# Substitutions in a minibinder against CpaE

The binding site on the pilus assembly protein CpaE from Chloroflexota mixes strand edges, which offer backbone hydrogen bonds, with aliphatic and aromatic side chains bordered by charged loops. A binder has to pair with that backbone and cover the nonpolar surface without stranding polar groups away from water. All structures and outcomes here are computed predictions, not laboratory measurements.

Target sequence: MISLDLALQLKDAGLVWHTTLHDFFAIPDRDMDTRVFVLSDMMATMELLRGWPAVVFHGTSEWALDYLLTHEAVWLPTEGQLREKLEAELQVRNGRFHHLTRLDEGYKCELSQADRPLDFAAATASDAYGLALLHLLRQPAPG

Starting binder, 67 residues: NSFSFIFIRPEGPMSIKQVRNLRDWIVDTLRRRIEELRKEGDLELAEEVTKILNEVIEEFAEFFRNQ

The binder meets the site with a strand, its flanking loops and two helices. Substitutions always refer to the binder, and each trial starts from the best design so far.

## Trial 1: R9→K

Strand residue R9 pairs its backbone with target V38 and rests against target W52. Affinity for the target after R9→K is predicted to be about unchanged, and the substitution is not kept. Lysine preserves both interactions and adds side-chain contact with V38, suggesting that arginine's guanidinium group is dispensable.

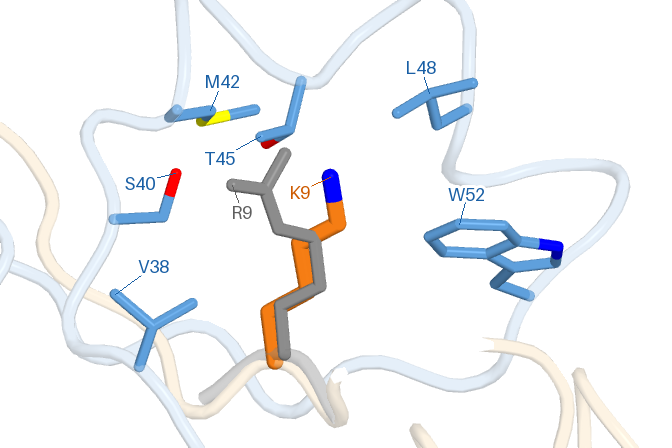
R9→K near target V38, S40 and W52, with the old side chain gray, the new one orange and target residues blue. Here and below, any dashes link polar atoms that lie close in one sampled model; the description keeps to bonds found in a majority of the models.

## Trial 2: F7→V

F7 forms a backbone hydrogen bond with target S40 and touches target M42 and A54. The F7→V variant is predicted to bind more strongly than the best design so far, and replaces it. Valine keeps the backbone bond and trades M42 for target T45 and V56. Its compact, β-branched shape probably suits the paired strand.

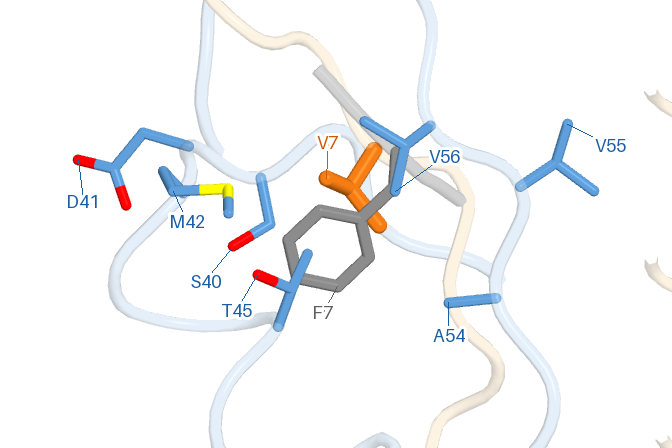
F7→V beside target S40, T45, A54 and V56.

## Trial 3: P13→L

Loop residue P13 accepts a backbone hydrogen bond from target R35 and touches target W52. For P13→L, the computed result is a loss in binding, so proline stays. Leucine retains both contacts, but binder V7, R9 and E11 each lose one. Proline's rigidity may help position the neighbouring strand.

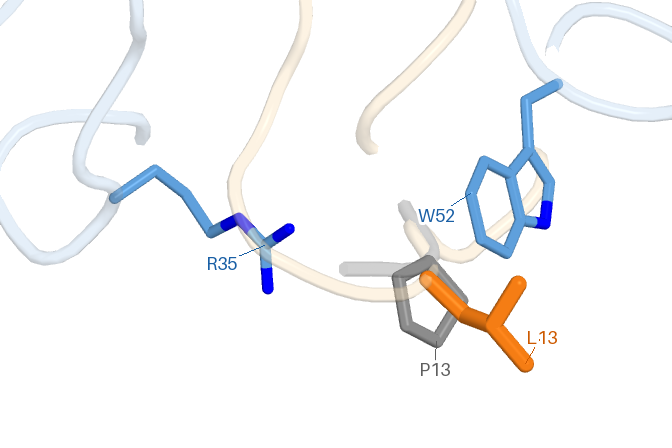
P13→L with target R35 and W52.

## Trial 4: E11→Q and P13→I

E11 touches target F24, V36 and V38, and hydrogen-bonds through its backbone to target V36 and R35; P13 meets target R35 and W52. Predicted affinity after these substitutions is greatly reduced, and both are dropped. The variant has no reliable modelled placement. Losing proline may again matter, but the two effects cannot be separated.

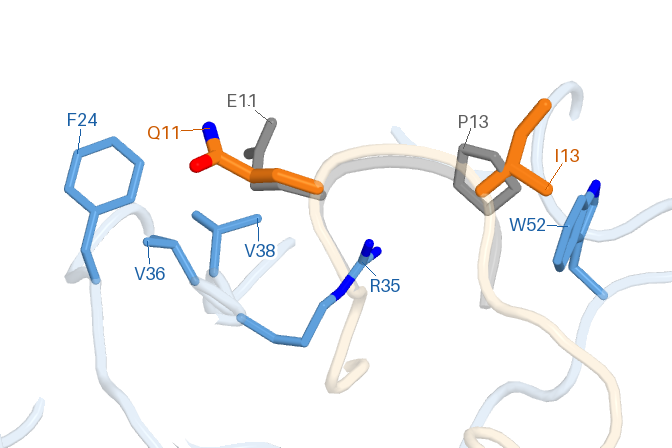
E11→Q and P13→I near target F24, R35, V36 and W52.

## Trial 5: L22→Y

L22, in the first helix, lies against target M32 and F37. The L22→Y variant is expected to bind far less strongly and is discarded. No dependable complex emerges, plausibly because this nonpolar pocket accommodates a hydroxyl poorly.

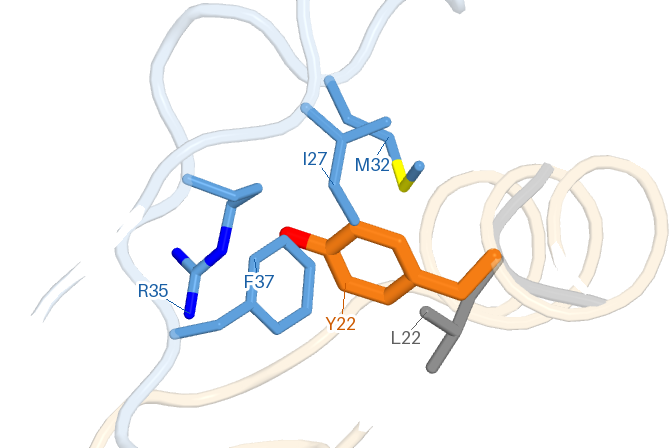
L22→Y overlaid on the earlier design's pose, with target I27, M32 and F37.

## Trial 6: K17→Y and L30→Q

K17 forms a salt bridge with target D31, while L30 only grazes target A64 and L68. The prediction is a large loss in binding, and neither substitution is kept. The binder's position becomes uncertain. Tyrosine cannot make the salt bridge, and glutamine may disturb nonpolar packing around the helix; either could be responsible.

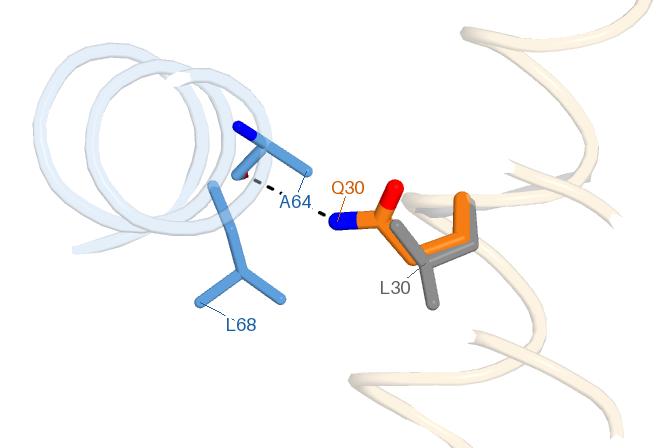
L30→Q near target A64 and L68.

## Trial 7: E11→Q and I26→Y

E11 sits against target F24, V36 and V38, and I26 against target V55 and L68. Modelled affinity after this pair is sharply reduced, so both are dropped. No credible arrangement is found. Tyrosine may crowd the space around position 26, although E11→Q, never tested alone, could contribute.

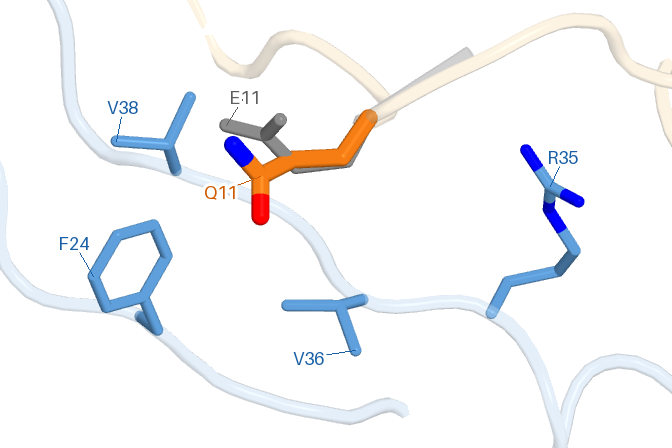
E11→Q beside target F24, R35, V36 and V38.

## Trial 8: E36→S and L45→V

E36 hydrogen-bonds to target Y67, and L45, in the second helix, touches target W63. This variant is predicted to bind less strongly and is set aside. Its placement is uncertain, but both new side chains are shorter and may fall short of those aromatic residues.

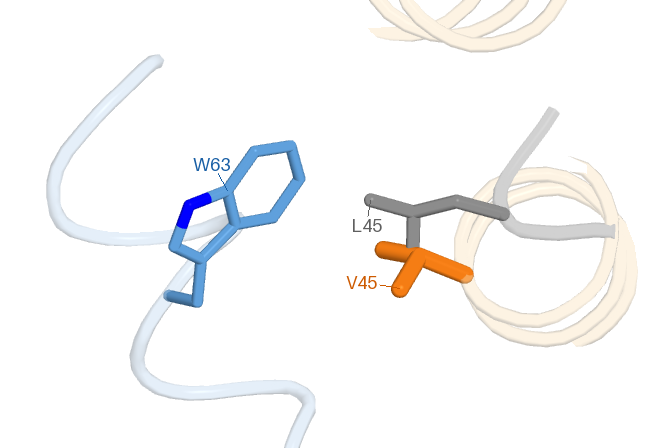
L45→V near target W63.

## Trial 9: F5→N and F63→Y

Loop residue F5 touches target M42, V56 and H58, and F63 touches target P53. The computed result is a gain in binding, and both substitutions are carried forward. N5 keeps its neighbours and adds hydrogen bonds to H58 and the M42 backbone, while Y63 stays on P53. The new bonds are a plausible cause, though neither substitution is tested alone.

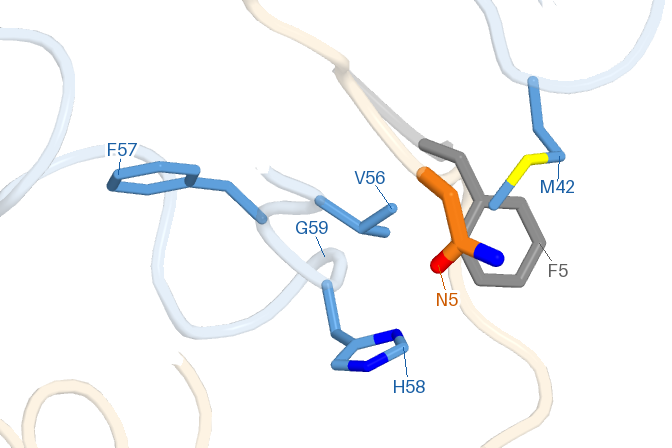
F5→N with target M42, V56 and H58.

## Trial 10: I8→F and V49→L

I8 sits among target F25, F37, F57 and L65, and binder V49 touches target W63. Predicted affinity after these substitutions is reduced, and neither is retained. F8 loses F37 and reaches target L69, while binder L49 adds target A64. Contacts change along the strand, suggesting that the larger ring shifts it, though V49→L may share responsibility.

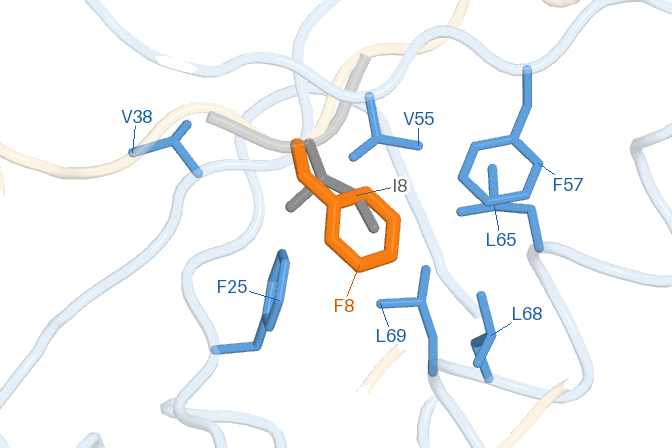
I8→F among target F25, F57, L65 and L69.

## Trial 11: D24→L and R33→D

D24 brushes target R30, and R33 lies along target Y67. The variant is expected to bind less strongly, so the best design so far stands. Both positions keep their neighbours, and the contacts do little to explain the loss. Aspartate may cover the Y67 ring less well, or removing a negative charge near R30 may be costly.

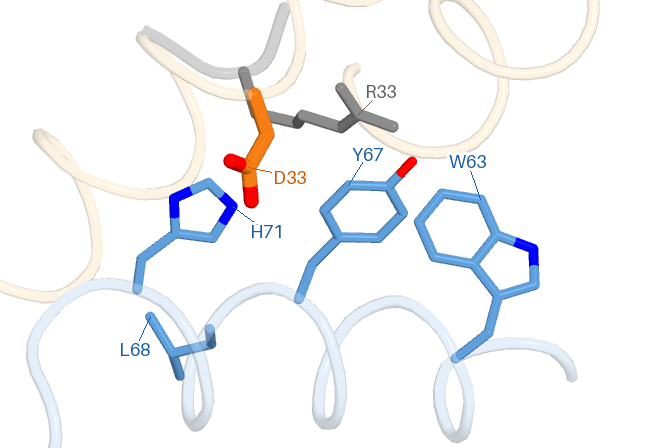
R33→D near target W63, Y67 and L68.

## Trial 12: F3→E and W25→N

F3 has no consistent target contact, whereas W25 spans target I27, D29, R30, M32, L68, E72 and A73. The modelled result is a large loss in binding, and the pair is dropped. The complex cannot be placed reliably. Removing the broad indole ring is the likelier cause, although it is not isolated.

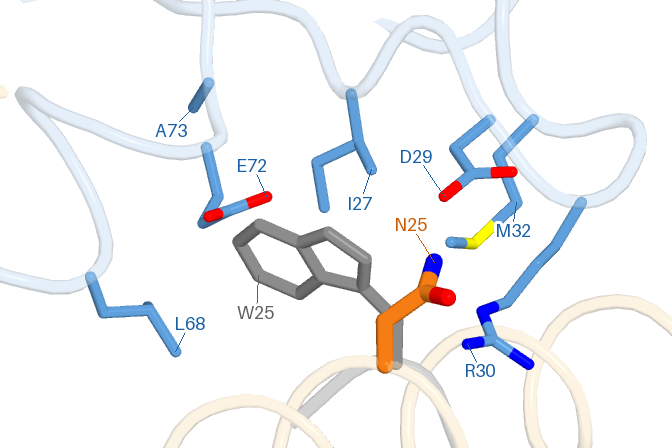
W25→N overlaid on the earlier design's pose, with target I27, R30, L68 and E72.

## Trial 13: I8→L and W25→H

I8 occupies the cluster around target F25 and F57, and W25 bridges target I27 and L68. Computed affinity after these substitutions is greatly reduced, and neither is kept. Again no dependable complex forms in the prediction. Histidine is smaller and more polar than tryptophan, and leucine lacks isoleucine's β-branch; either difference could spoil the fit.

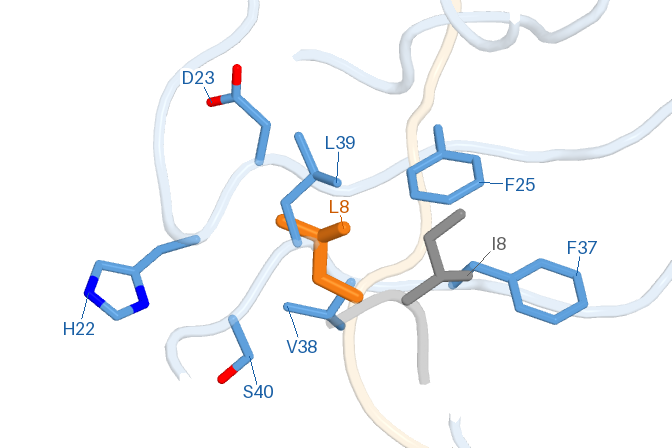
I8→L overlaid on the earlier design's pose, with target F25, F37 and L39.

## Trial 14: E11→V and L22→F

E11 touches target F24 and V36, and L22 touches target M32 and F37. This variant is predicted to bind more strongly and becomes the best design so far. V11 keeps its backbone pairing and adds target V38, while F22 extends to target I27 and V55. Both plausibly improve nonpolar coverage, but their shares are unknown.

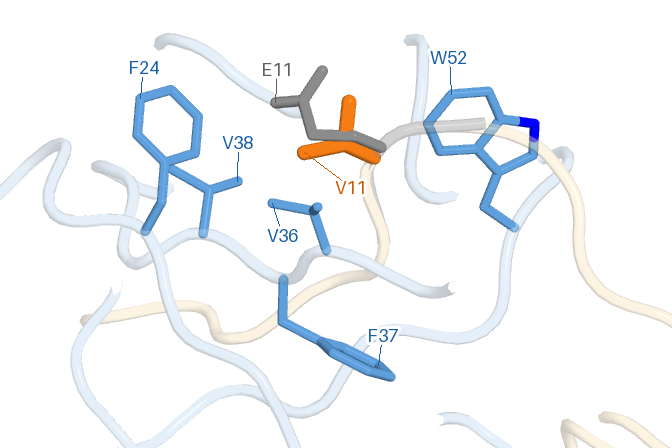
E11→V beside target F24, V36 and V38.

## Trial 15: F22→Y

F22 is surrounded by target I27, M32, F37 and V55. For F22→Y, the prediction is a large loss in binding, so phenylalanine stays. Tyrosine loses I27 and hydrogen-bonds to the backbone of target P53. That bond apparently fails to repay the cost of burying a hydroxyl, consistent with L22→Y.

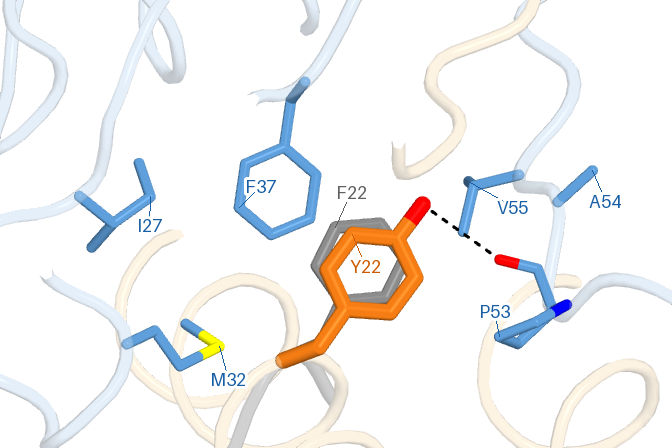
F22→Y among target M32, F37, P53 and V55.

## Trial 16: R9→E

R9 pairs with target V38 and also touches target T45 and A54. Predicted affinity after R9→E is improved, and the substitution is kept. Glutamate preserves the pairing, gives up T45 and hydrogen-bonds to target S40. Since lysine changes little, a shorter side chain that accepts hydrogen bonds seems to suit this position better than a long cation.

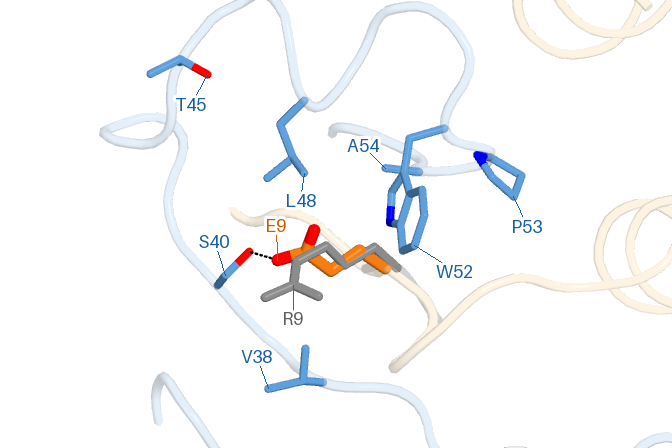
R9→E near target V38, S40 and A54.

## Trial 17: R33→F and E59→R

R33 rests on target Y67, while E59 makes only marginal contact with target A54, V55 and V56. The variant is expected to bind more strongly, and both substitutions are carried forward. F33 touches target W63, A64 and Y67, and R59 reaches target L49. Covering the aromatic patch probably helps, though E59→R may also contribute.

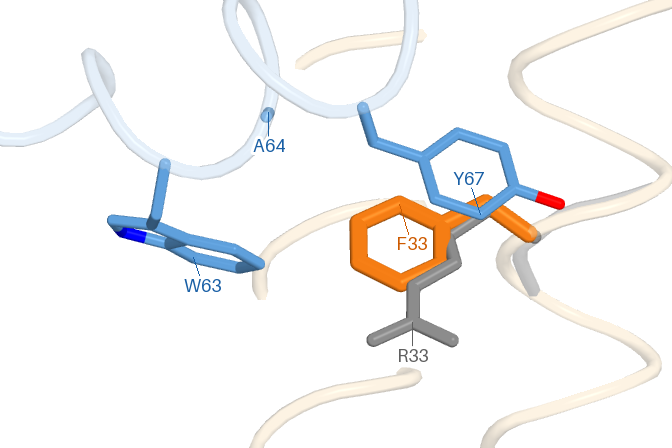
R33→F beside target W63, A64 and Y67.

## Trial 18: F33→H

F33 lies against target W63, A64 and Y67. For F33→H, the computed result is a loss in binding, and phenylalanine is retained. Histidine still meets W63 and Y67 but loses A64, suggesting that this patch prefers a larger, less polar ring.

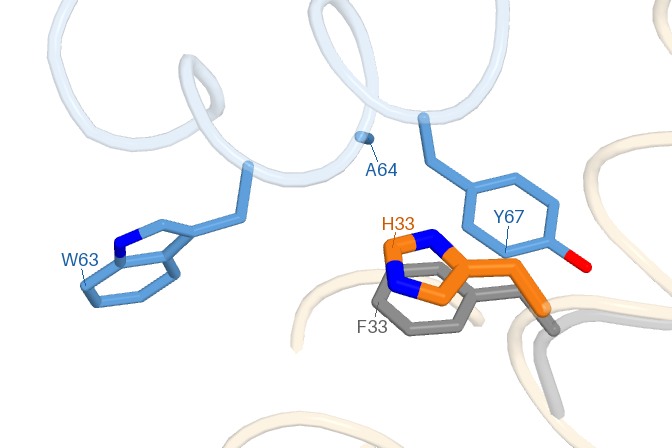
F33→H with target W63, A64 and Y67.

## The final design

The best design overall comes from trial 17 and carries F5→N, F7→V, R9→E, E11→V, L22→F, R33→F, E59→R and F63→Y. It is predicted to bind far more strongly than the starting binder, with a confidently modelled interface.

Final sequence: NSFSNIVIEPVGPMSIKQVRNFRDWIVDTLRRFIEELRKEGDLELAEEVTKILNEVIERFAEYFRNQ

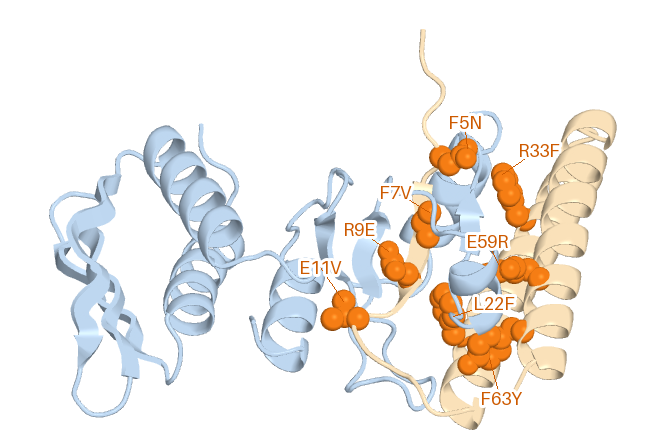
The final complex, with the target pale blue, the binder pale orange and side chains that differ from the start as orange spheres.

## What the predictions favor

The predictions favor a strand, binder positions 6 to 11, paired with the backbone of target V36, V38, S40, V55 and F57. Valine suits position 7, glutamate suits position 9 beside target S40, and proline suits the loop at 13. The best design also has isoleucine at 8, valine at 11 and asparagine at 5, which hydrogen-bonds to target H58, though these are tested only in pairs.

On the first helix, the predictions favor phenylalanine at 22, against target M32, F37 and V55, and at 33, against target W63, A64 and Y67. Between them, W25 and I26 cover target L68 and are best left in place, as is the binder's K17 salt bridge to target D31, although that evidence also comes from paired substitutions.

The clearest things to avoid are tyrosine at 22, leucine at 13 and histidine at 33. Smaller polar residues at 25 and departures from isoleucine at 8 also accompany weaker predicted binding. Polar groups appear to help beside target S40 and H58, while the nonpolar pockets favor close-fitting hydrocarbon side chains.